# Mutating a nanobody against an Acinetobacter PrtN family protein

The target was a pyocin activator PrtN family protein from Acinetobacter ursingii: MNRNEFFQKILIEQFGSPTPLLDEVAKVYYPRLSRPKLLEKARLGKFPFKCFRLGEGQKSPYIVDIFSFAKFLSEKFSDGNSLNTGI

The starting binder was a 120-residue nanobody: QVQLQESGGGLVQAGGSLRLSCAASGSDANLPIMGWYRQAPGKQRELLASITLNGATNYADSVKDRFTISRDNAKNTVYLQINSLKPEDTAVYYCNSFRIDPDGTVYEYWGQGTQVTVSS

Modelled complex:
Amino acid sequence: MNRNEFFQKILIEQFGSPTPLLDEVAKVYYPRLSRPKLLEKARLGKFPFKCFRLGEGQKSPYIVDIFSFAKFLSEKFSDGNSLNTGI
Amino acid sequence: QVQLQESGGGLVQAGGSLRLSCAASGSDANLPIMGWYRQAPGKQRELLASITLNGATNYADSVKDRFTISRDNAKNTVYLQINSLKPEDTAVYYCNSFRIDPDGTVYEYWGQGTQVTVSS
Repeated sequence: MNRNEFFQKILIEQFGSPTPLLDEVAKVYYPRLSRPKLLEKARLGKFPFKCFRLGEGQKSPYIVDIFSFAKFLSEKFSDGNSLNTGI
Repeated sequence: QVQLQESGGGLVQAGGSLRLSCAASGSDANLPIMGWYRQAPGKQRELLASITLNGATNYADSVKDRFTISRDNAKNTVYLQINSLKPEDTAVYYCNSFRIDPDGTVYEYWGQGTQVTVSS
């Protein structure tokens, strides 16, 4: 199992979905970011992963594309000092 | 800033067991994913097991029948129970984790390692 597949698997297991709510992802990865700042960053595309509003309107929640998050992590850990993981 | 400290290594006979610990300290020691690695002399460091903050686990095929990872979030400590030890399990065992800020900067943390030596 390559590094990208590893992060896909572990992140999907962590959140229970390949498209979890941004609020759930942020509780784990950005616990100190206020919800207004969270939504501002999502609207401006300022996360290392893709996220989208699930429906119409300003009250629709954002969802996270876990595959884009896994790709980001896989690329970061392949830069020089990361171990090659064969899990 | 996070610091990781491994403990619980030592000399053990083949067939024996050890429980390794990794304590996380510092600001924001509530880390999303913790991993255990090992490195034998002259070999590359290999991932053995990982655990998420909510308790999901993953194991390397080489150890999944003998090793168990667990986590005590109240103590910010992750454990690796290593059973049925063989001489080929002799290595330095490291714990690892990371944190990400919103701009995409990754902060990776490694402990200093704990030696496990398995005699025949």

The site was a largely helical face of the target. Its F6 and I10 lay against the binder's CDR2 and nearby residues, while an aromatic patch including Y29, F69, F72 and F77 received CDR3. Charged target residues such as R32 and K41 lined the edge. Numbering is sequential along each chain, with no antibody scheme.

All structures and binding effects here were computed from predicted interfaces, and none was measured. Each design was made from, and compared with, the best so far, which I call the working design.

## Design 1: F98Y

In terms of predicted binding, F98Y was a large step backward from the starting nanobody. F98 in CDR3 had nestled among target F7, L73 and F77, whereas the tyrosine variant could not be placed reliably. The added hydroxyl probably lacked room or a hydrogen-bonding partner in that greasy pocket.

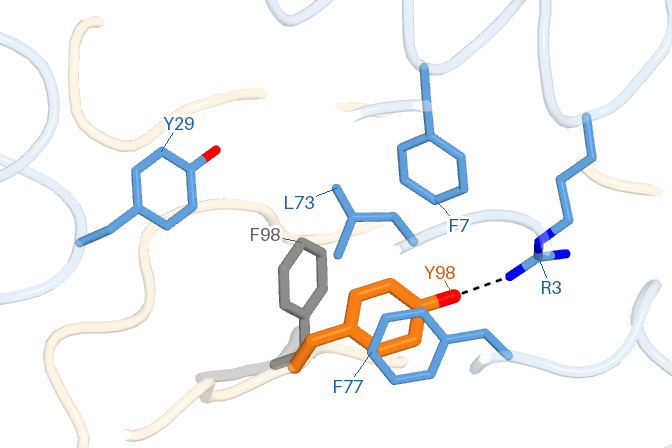
F98Y near target F7, L73 and F77, with the old side chain gray, the new one orange and target residues blue. Dashes in these pictures mark polar contacts in a single prediction; the text counts only contacts that most of the models share.

## Design 2: P32A+G104A

When P32A+G104A went into the binder, predicted affinity fell sharply. P32 in CDR1 had rested on target Y29 and made a backbone hydrogen bond to Q14, while G104 in CDR3 only grazed target P48, F72 and K76. No dependable complex emerged. Proline and glycine both shape loops in ways alanine cannot, so either mutation could have been responsible.

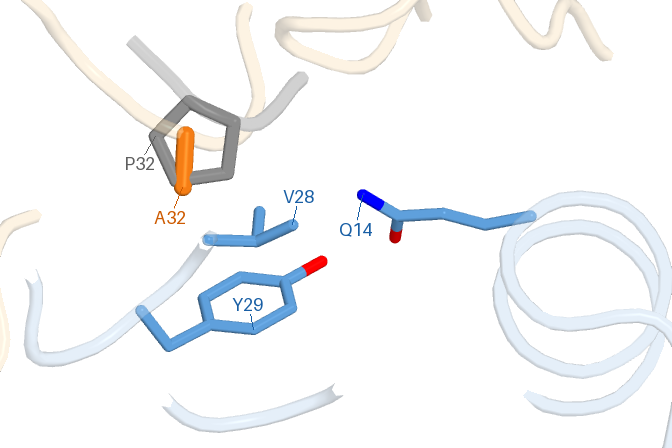
P32A beside target Q14, V28 and Y29.

## Design 3: L53I+G104I

Next came L53I+G104I, which badly hurt predicted binding. Position 53 in CDR2 remained peripheral, but I104 pressed against target K41, K46, F47 and P48. The binder shifted, and the hydrogen bonds from its P32 and N54 to target Q14 disappeared. The branched side chain at 104 may have levered it out of position, though neither mutation was tested alone.

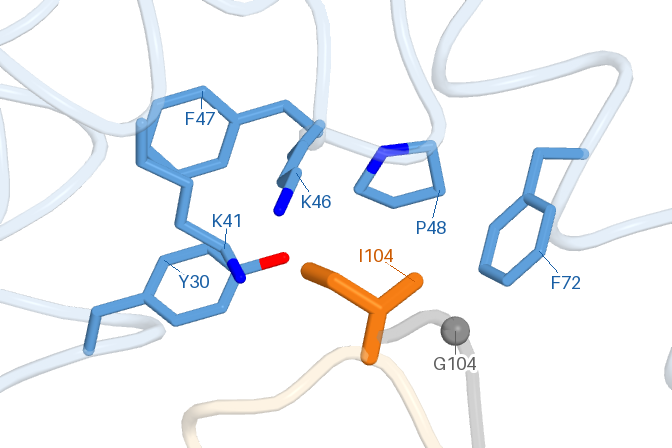
G104I among target K41, K46, F47 and P48.

## Design 4: D101W+P102K

For modelled binding, D101W+P102K was a major setback. In CDR3, D101 had brushed target Y30, and P102 had fitted against Y30, K41 and F47. The variant's placement was too uncertain to read contacts from. Plausibly, removing an acid and a rigid proline while adding bulk and positive charge suited neither the loop nor this basic edge of the target.

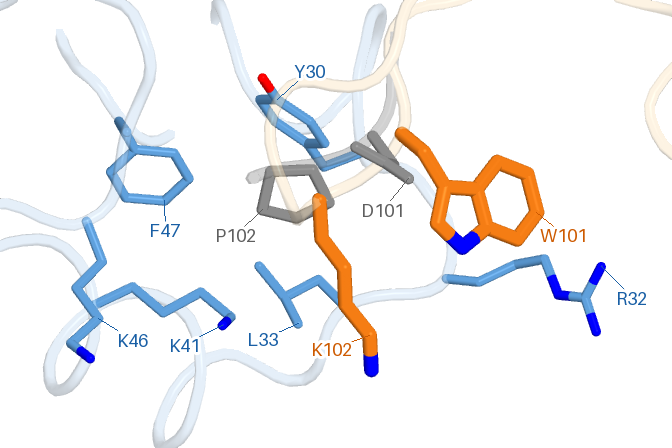
D101W+P102K laid onto the earlier design's pose, near target Y30, R32, K41 and F47.

## Design 5: D28Y+I33L

With D28Y+I33L in CDR1, expected affinity dropped. D28 had formed a salt bridge with target R32, which tyrosine could only lean against. I33 had sat on target I10, whereas leucine just skimmed F7 and I10. Binder A56 also lost touch with target E13. Both mutations loosened an existing interaction, so the cost may have been shared.

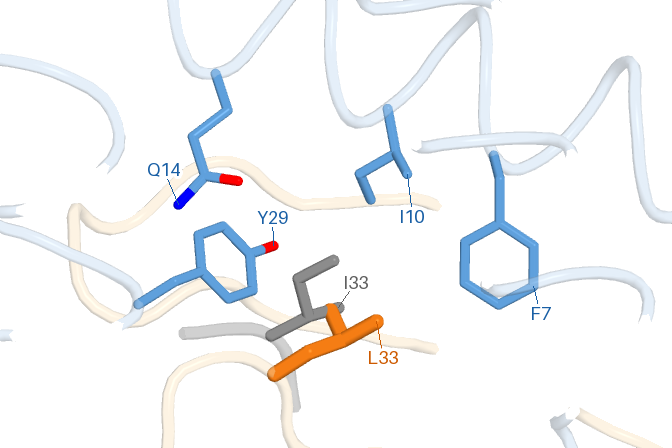
I33L near target F7, I10, Q14 and Y29.

## Design 6: R99D

Then there was R99D, which weakened predicted binding. R99 in CDR3 had only light contact with target Y29 and P31, and aspartate made no lasting contact at all. Framework R45 also came away from target L83. These small changes did not clearly explain the loss.

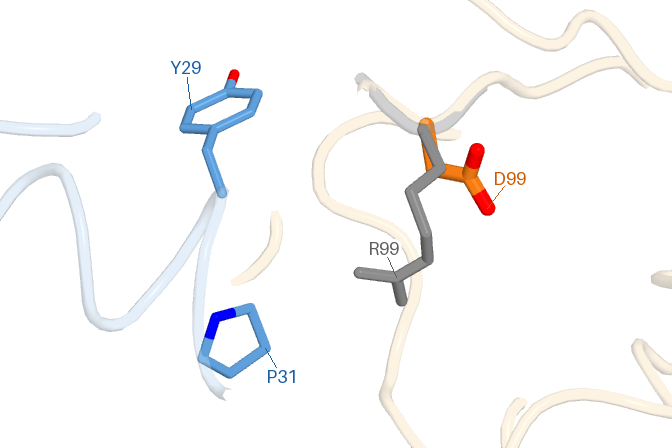
R99D near target Y29 and P31.

## Design 7: N58Q

As far as computed binding went, N58Q was an improvement. N58 in CDR2 had touched target F6 and hydrogen-bonded to K9. Glutamine, longer by one methylene, gave up that bond but lay across target M1, F6, K9 and I10. The broader coverage apparently outweighed losses elsewhere, including the bond from binder P32 to target Q14. N58Q became part of the working design.

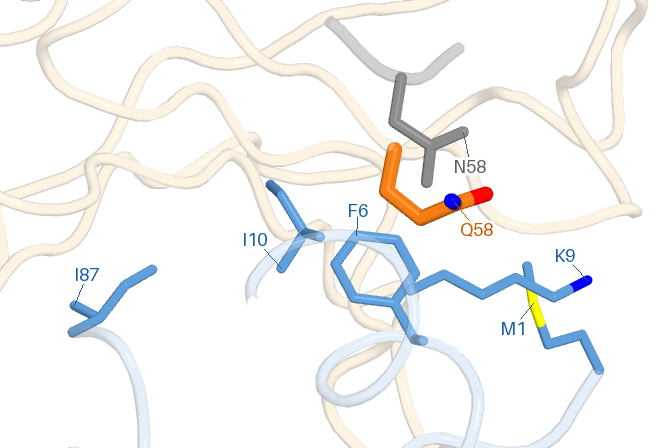
N58Q alongside target M1, F6, K9 and I10.

## Design 8: P32V

Putting P32V into the working design made predicted affinity fall steeply. Proline had been touching target V28 and Y29, and valine kept only Y29. That seemed a small change for so large a penalty, suggesting that the ring also held CDR1 in shape. The same reading would fit the earlier design containing P32A.

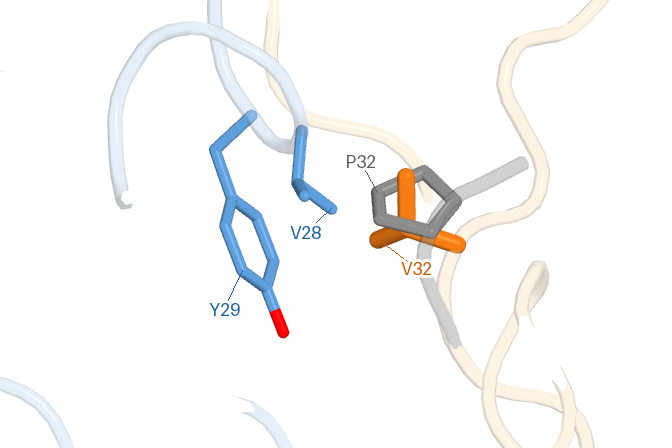
P32V next to target V28 and Y29.

## Design 9: Q58P

Consider Q58P, which did serious harm to modelled binding. Proline retained target K9 and I10 but no longer reached M1 or F6, and the contacts of binder S50 and T52 rearranged. Position 58 apparently benefited from reach. Proline also lacks a backbone NH, which may have disturbed this strand of the nanobody.

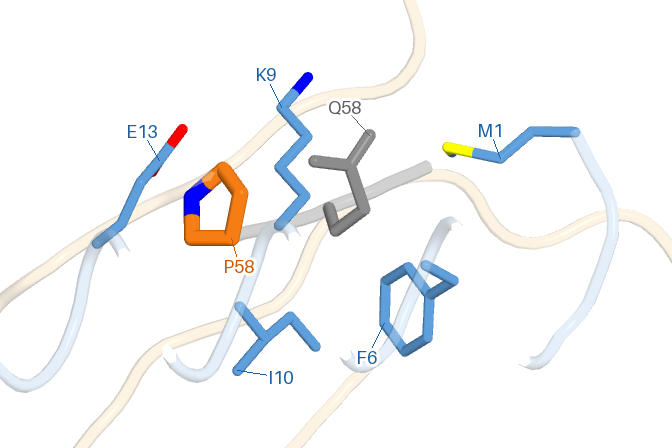
Q58P near target M1, F6, K9 and I10.

## Design 10: S50V+G104Y

In predicted binding, S50V+G104Y was a step down from the working design. Valine in CDR2 added target I10 to the F6 contact serine had made. Where G104 had no steady partner, tyrosine lay against target K46, F47 and P48 and hydrogen-bonded to the backbone of G45 and F47. The richer contacts did not account for the decline, and neither mutation could be singled out.

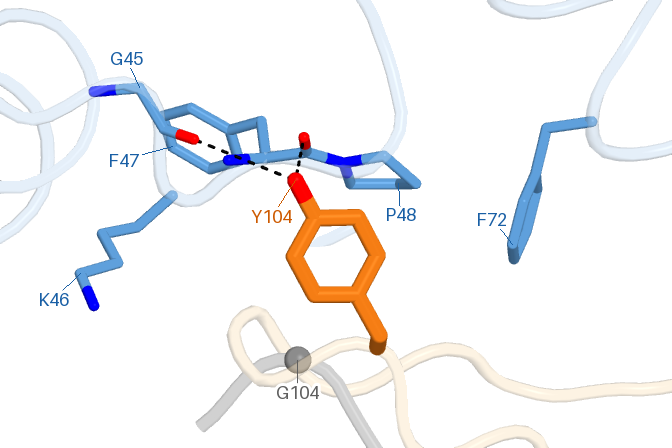
G104Y beside target G45, K46, F47 and P48.

## Design 11: A56T+N96M

Once A56T+N96M was introduced, computed affinity dropped a long way. Threonine in CDR2 touched target E13, as alanine had. Methionine at the base of CDR3 reached target F77, where N96 had made no consistent contact, while binder Q58 lost target M1. Crowding from either larger side chain was possible, but the contacts left the size of the drop unexplained.

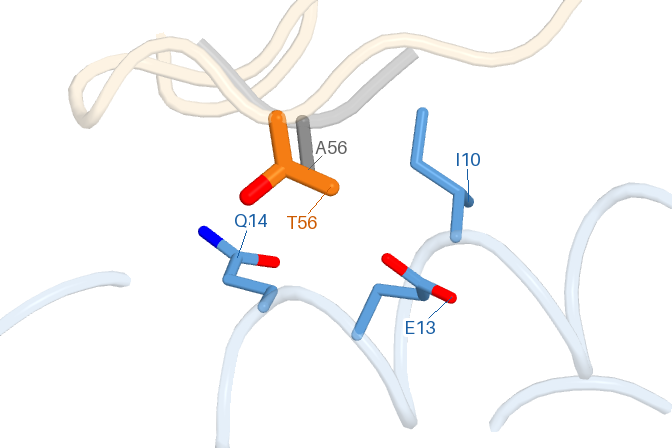
A56T near target I10, E13 and Q14.

## Design 12: S50D

Now for S50D, which helped predicted binding. Aspartate kept serine's contact with target F6 and added a salt bridge to R3. Binder I33 also gained target F7, and framework Y37 hydrogen-bonded to target D79. The charge pair was the likeliest reason for the gain, and one the earlier valine could not have offered. S50D joined N58Q in the working design.

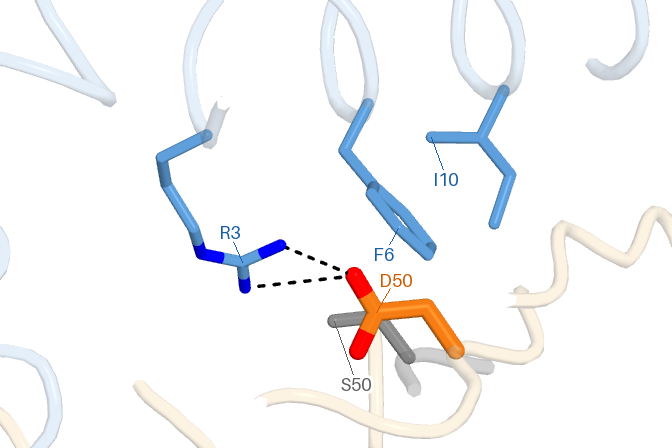
S50D with target R3, F6 and I10.

## Design 13: I100V

On modelled binding, I100V lost ground to the working design. I100 in CDR3 had sat against target Y29, Y30 and F69. Valine, smaller by one carbon, traded Y30 for L73, and binder I33 lost target F7 and Y29. Despite some new contacts elsewhere, the smaller side chain probably filled this aromatic pocket less well.

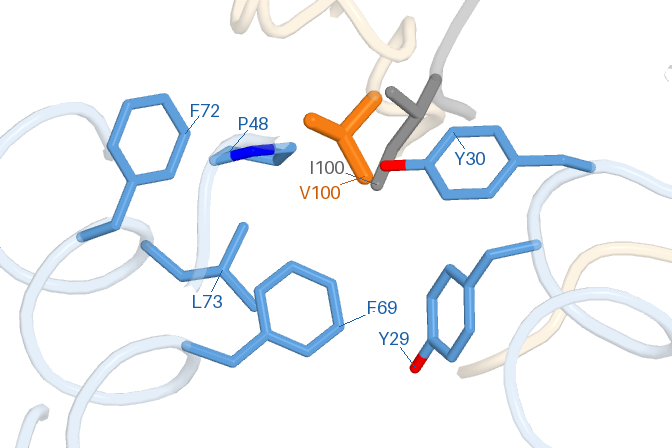
I100V among target Y29, Y30, F69 and L73.

## Design 14: N96L+I100D

When the binder took on N96L+I100D, expected affinity plunged, and no trustworthy binding mode was found. N96 had only grazed target R3 and F77, while I100 had occupied the pocket of Y29, Y30 and F69. Burying a carboxylate there would probably be costly. Still, the other design with a hydrophobic residue at 96 had also fared badly, so leucine may have contributed.

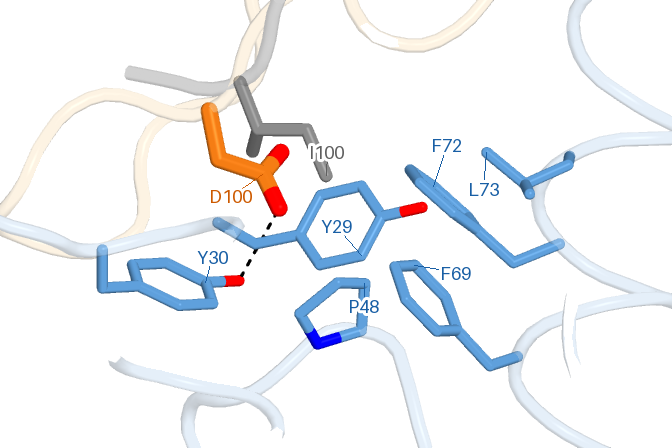
I100D among target Y29, Y30, F69 and F72.

## Design 15: N54D

Take N54D, which left predicted binding about the same. N54 in CDR2 had leaned on target Q14 and hydrogen-bonded to its backbone. The similarly sized aspartate also touched Q14 and formed a hydrogen bond with it, which likely made the exchange even. The working design kept N54.

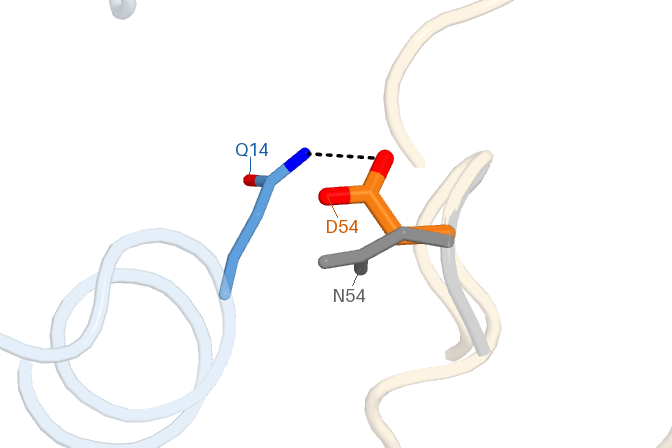
N54D beside target Q14.

## Design 16: G104D+E108T

In terms of predicted binding, G104D+E108T was a step forward. G104 had been just in reach of target F72. Aspartate made a salt bridge to target K41, hydrogen-bonded to Y30, and rested against P48 and F72.

Further along CDR3, T108 kept glutamate's contact with target F77, but exchanged a hydrogen bond to S78 for backbone-to-backbone bonds with N81 and L83. Threonine favors extended backbones, which may have helped that pairing. Binder I100 also gained target L73, while binder Y37 let go of target D79. The credit could not be divided, and both mutations entered the working design.

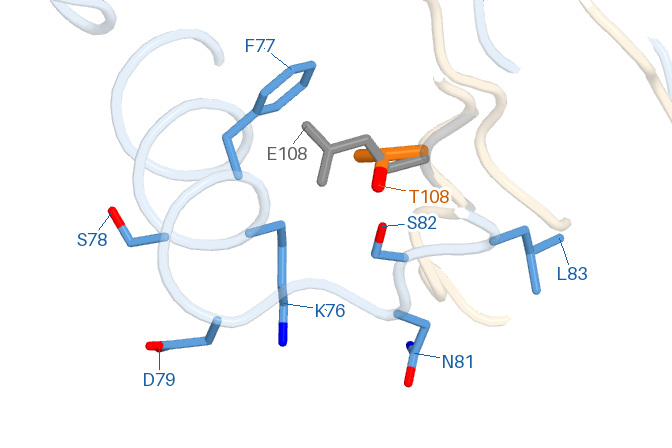
E108T near target F77, S78, N81 and L83.

## Design 17: D104N+V106I

With D104N+V106I in CDR3, computed affinity held roughly steady. Asparagine replaced the salt bridge to target K41 with a hydrogen bond, kept the bond to Y30 and added one to the backbone of K46. I106 retained valine's contacts with target F72 and K76 and picked up L73, which binder I100 lost. This suggested that the charge at 104 was dispensable, unless V106I compensated. The working design stayed unchanged.

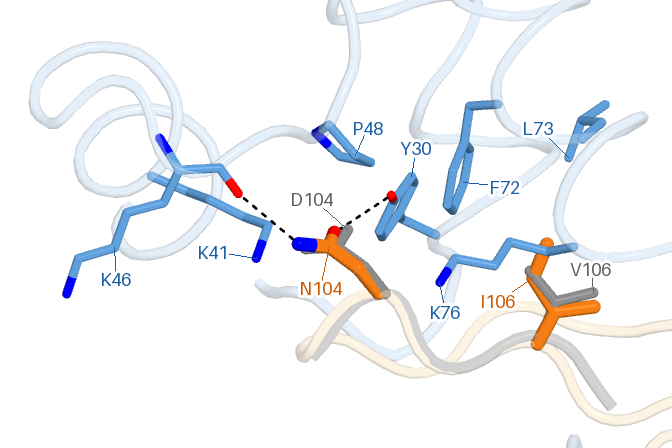
D104N+V106I near target Y30, K41, K46, F72, L73 and K76.

## The resulting nanobody

The best overall was design 16, carrying S50D+N58Q+G104D+E108T: QVQLQESGGGLVQAGGSLRLSCAASGSDANLPIMGWYRQAPGKQRELLADITLNGATQYADSVKDRFTISRDNAKNTVYLQINSLKPEDTAVYYCNSFRIDPDDTVYTYWGQGTQVTVSS

Its predicted binding was far better than that of the starting nanobody, and its interface was modelled with confidence.

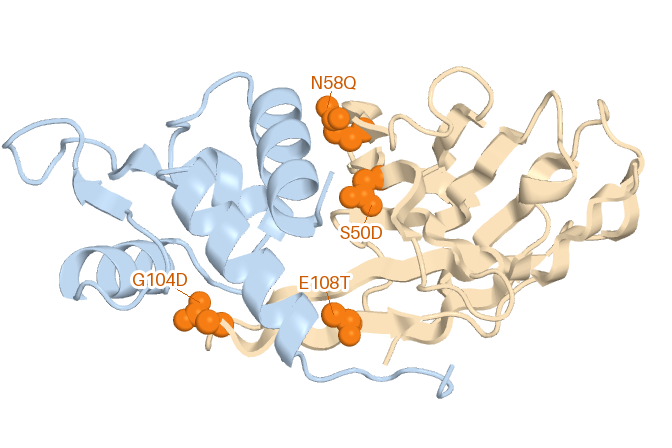
The whole final complex, with the target pale blue, the binder pale orange and side chains that differ from the start as orange spheres.

## What this target wants from a binder

The predictions favored a closely fitted hydrophobic core. Binder F98 sat among target F7, Y29, L73 and F77, and I100 met Y29, Y30, F69 and L73. Even conservative replacements at these positions were penalized. P32 appeared important against target Y29, with I33 beside it, while valine or isoleucine at 106 covered target F72 and K76.

Around that core, the predictions favored polar side chains matched to specific partners. Aspartate at 50 paired with target R3, and glutamine at 58 spanned F6, K9 and I10. Either asparagine or aspartate served at 54, against target Q14. In the best design, binder D28 and D101 both engaged target R32, and T108 paired its backbone with target N81 and L83. At 104, the designs that did best had aspartate or asparagine bonding to target Y30 and K41.

The predictions argued against a hydroxyl on F98, a smaller residue at 100, proline at 58, replacing P32, and R99D. With less certainty, because these came in pairs, they also disfavored charge at 100, hydrophobic residues at 96 or 104, and disturbing D101 and P102. Several designs gained contacts yet lost predicted affinity, so the fit and chemistry of a contact seemed to matter more than simply touching more of the target.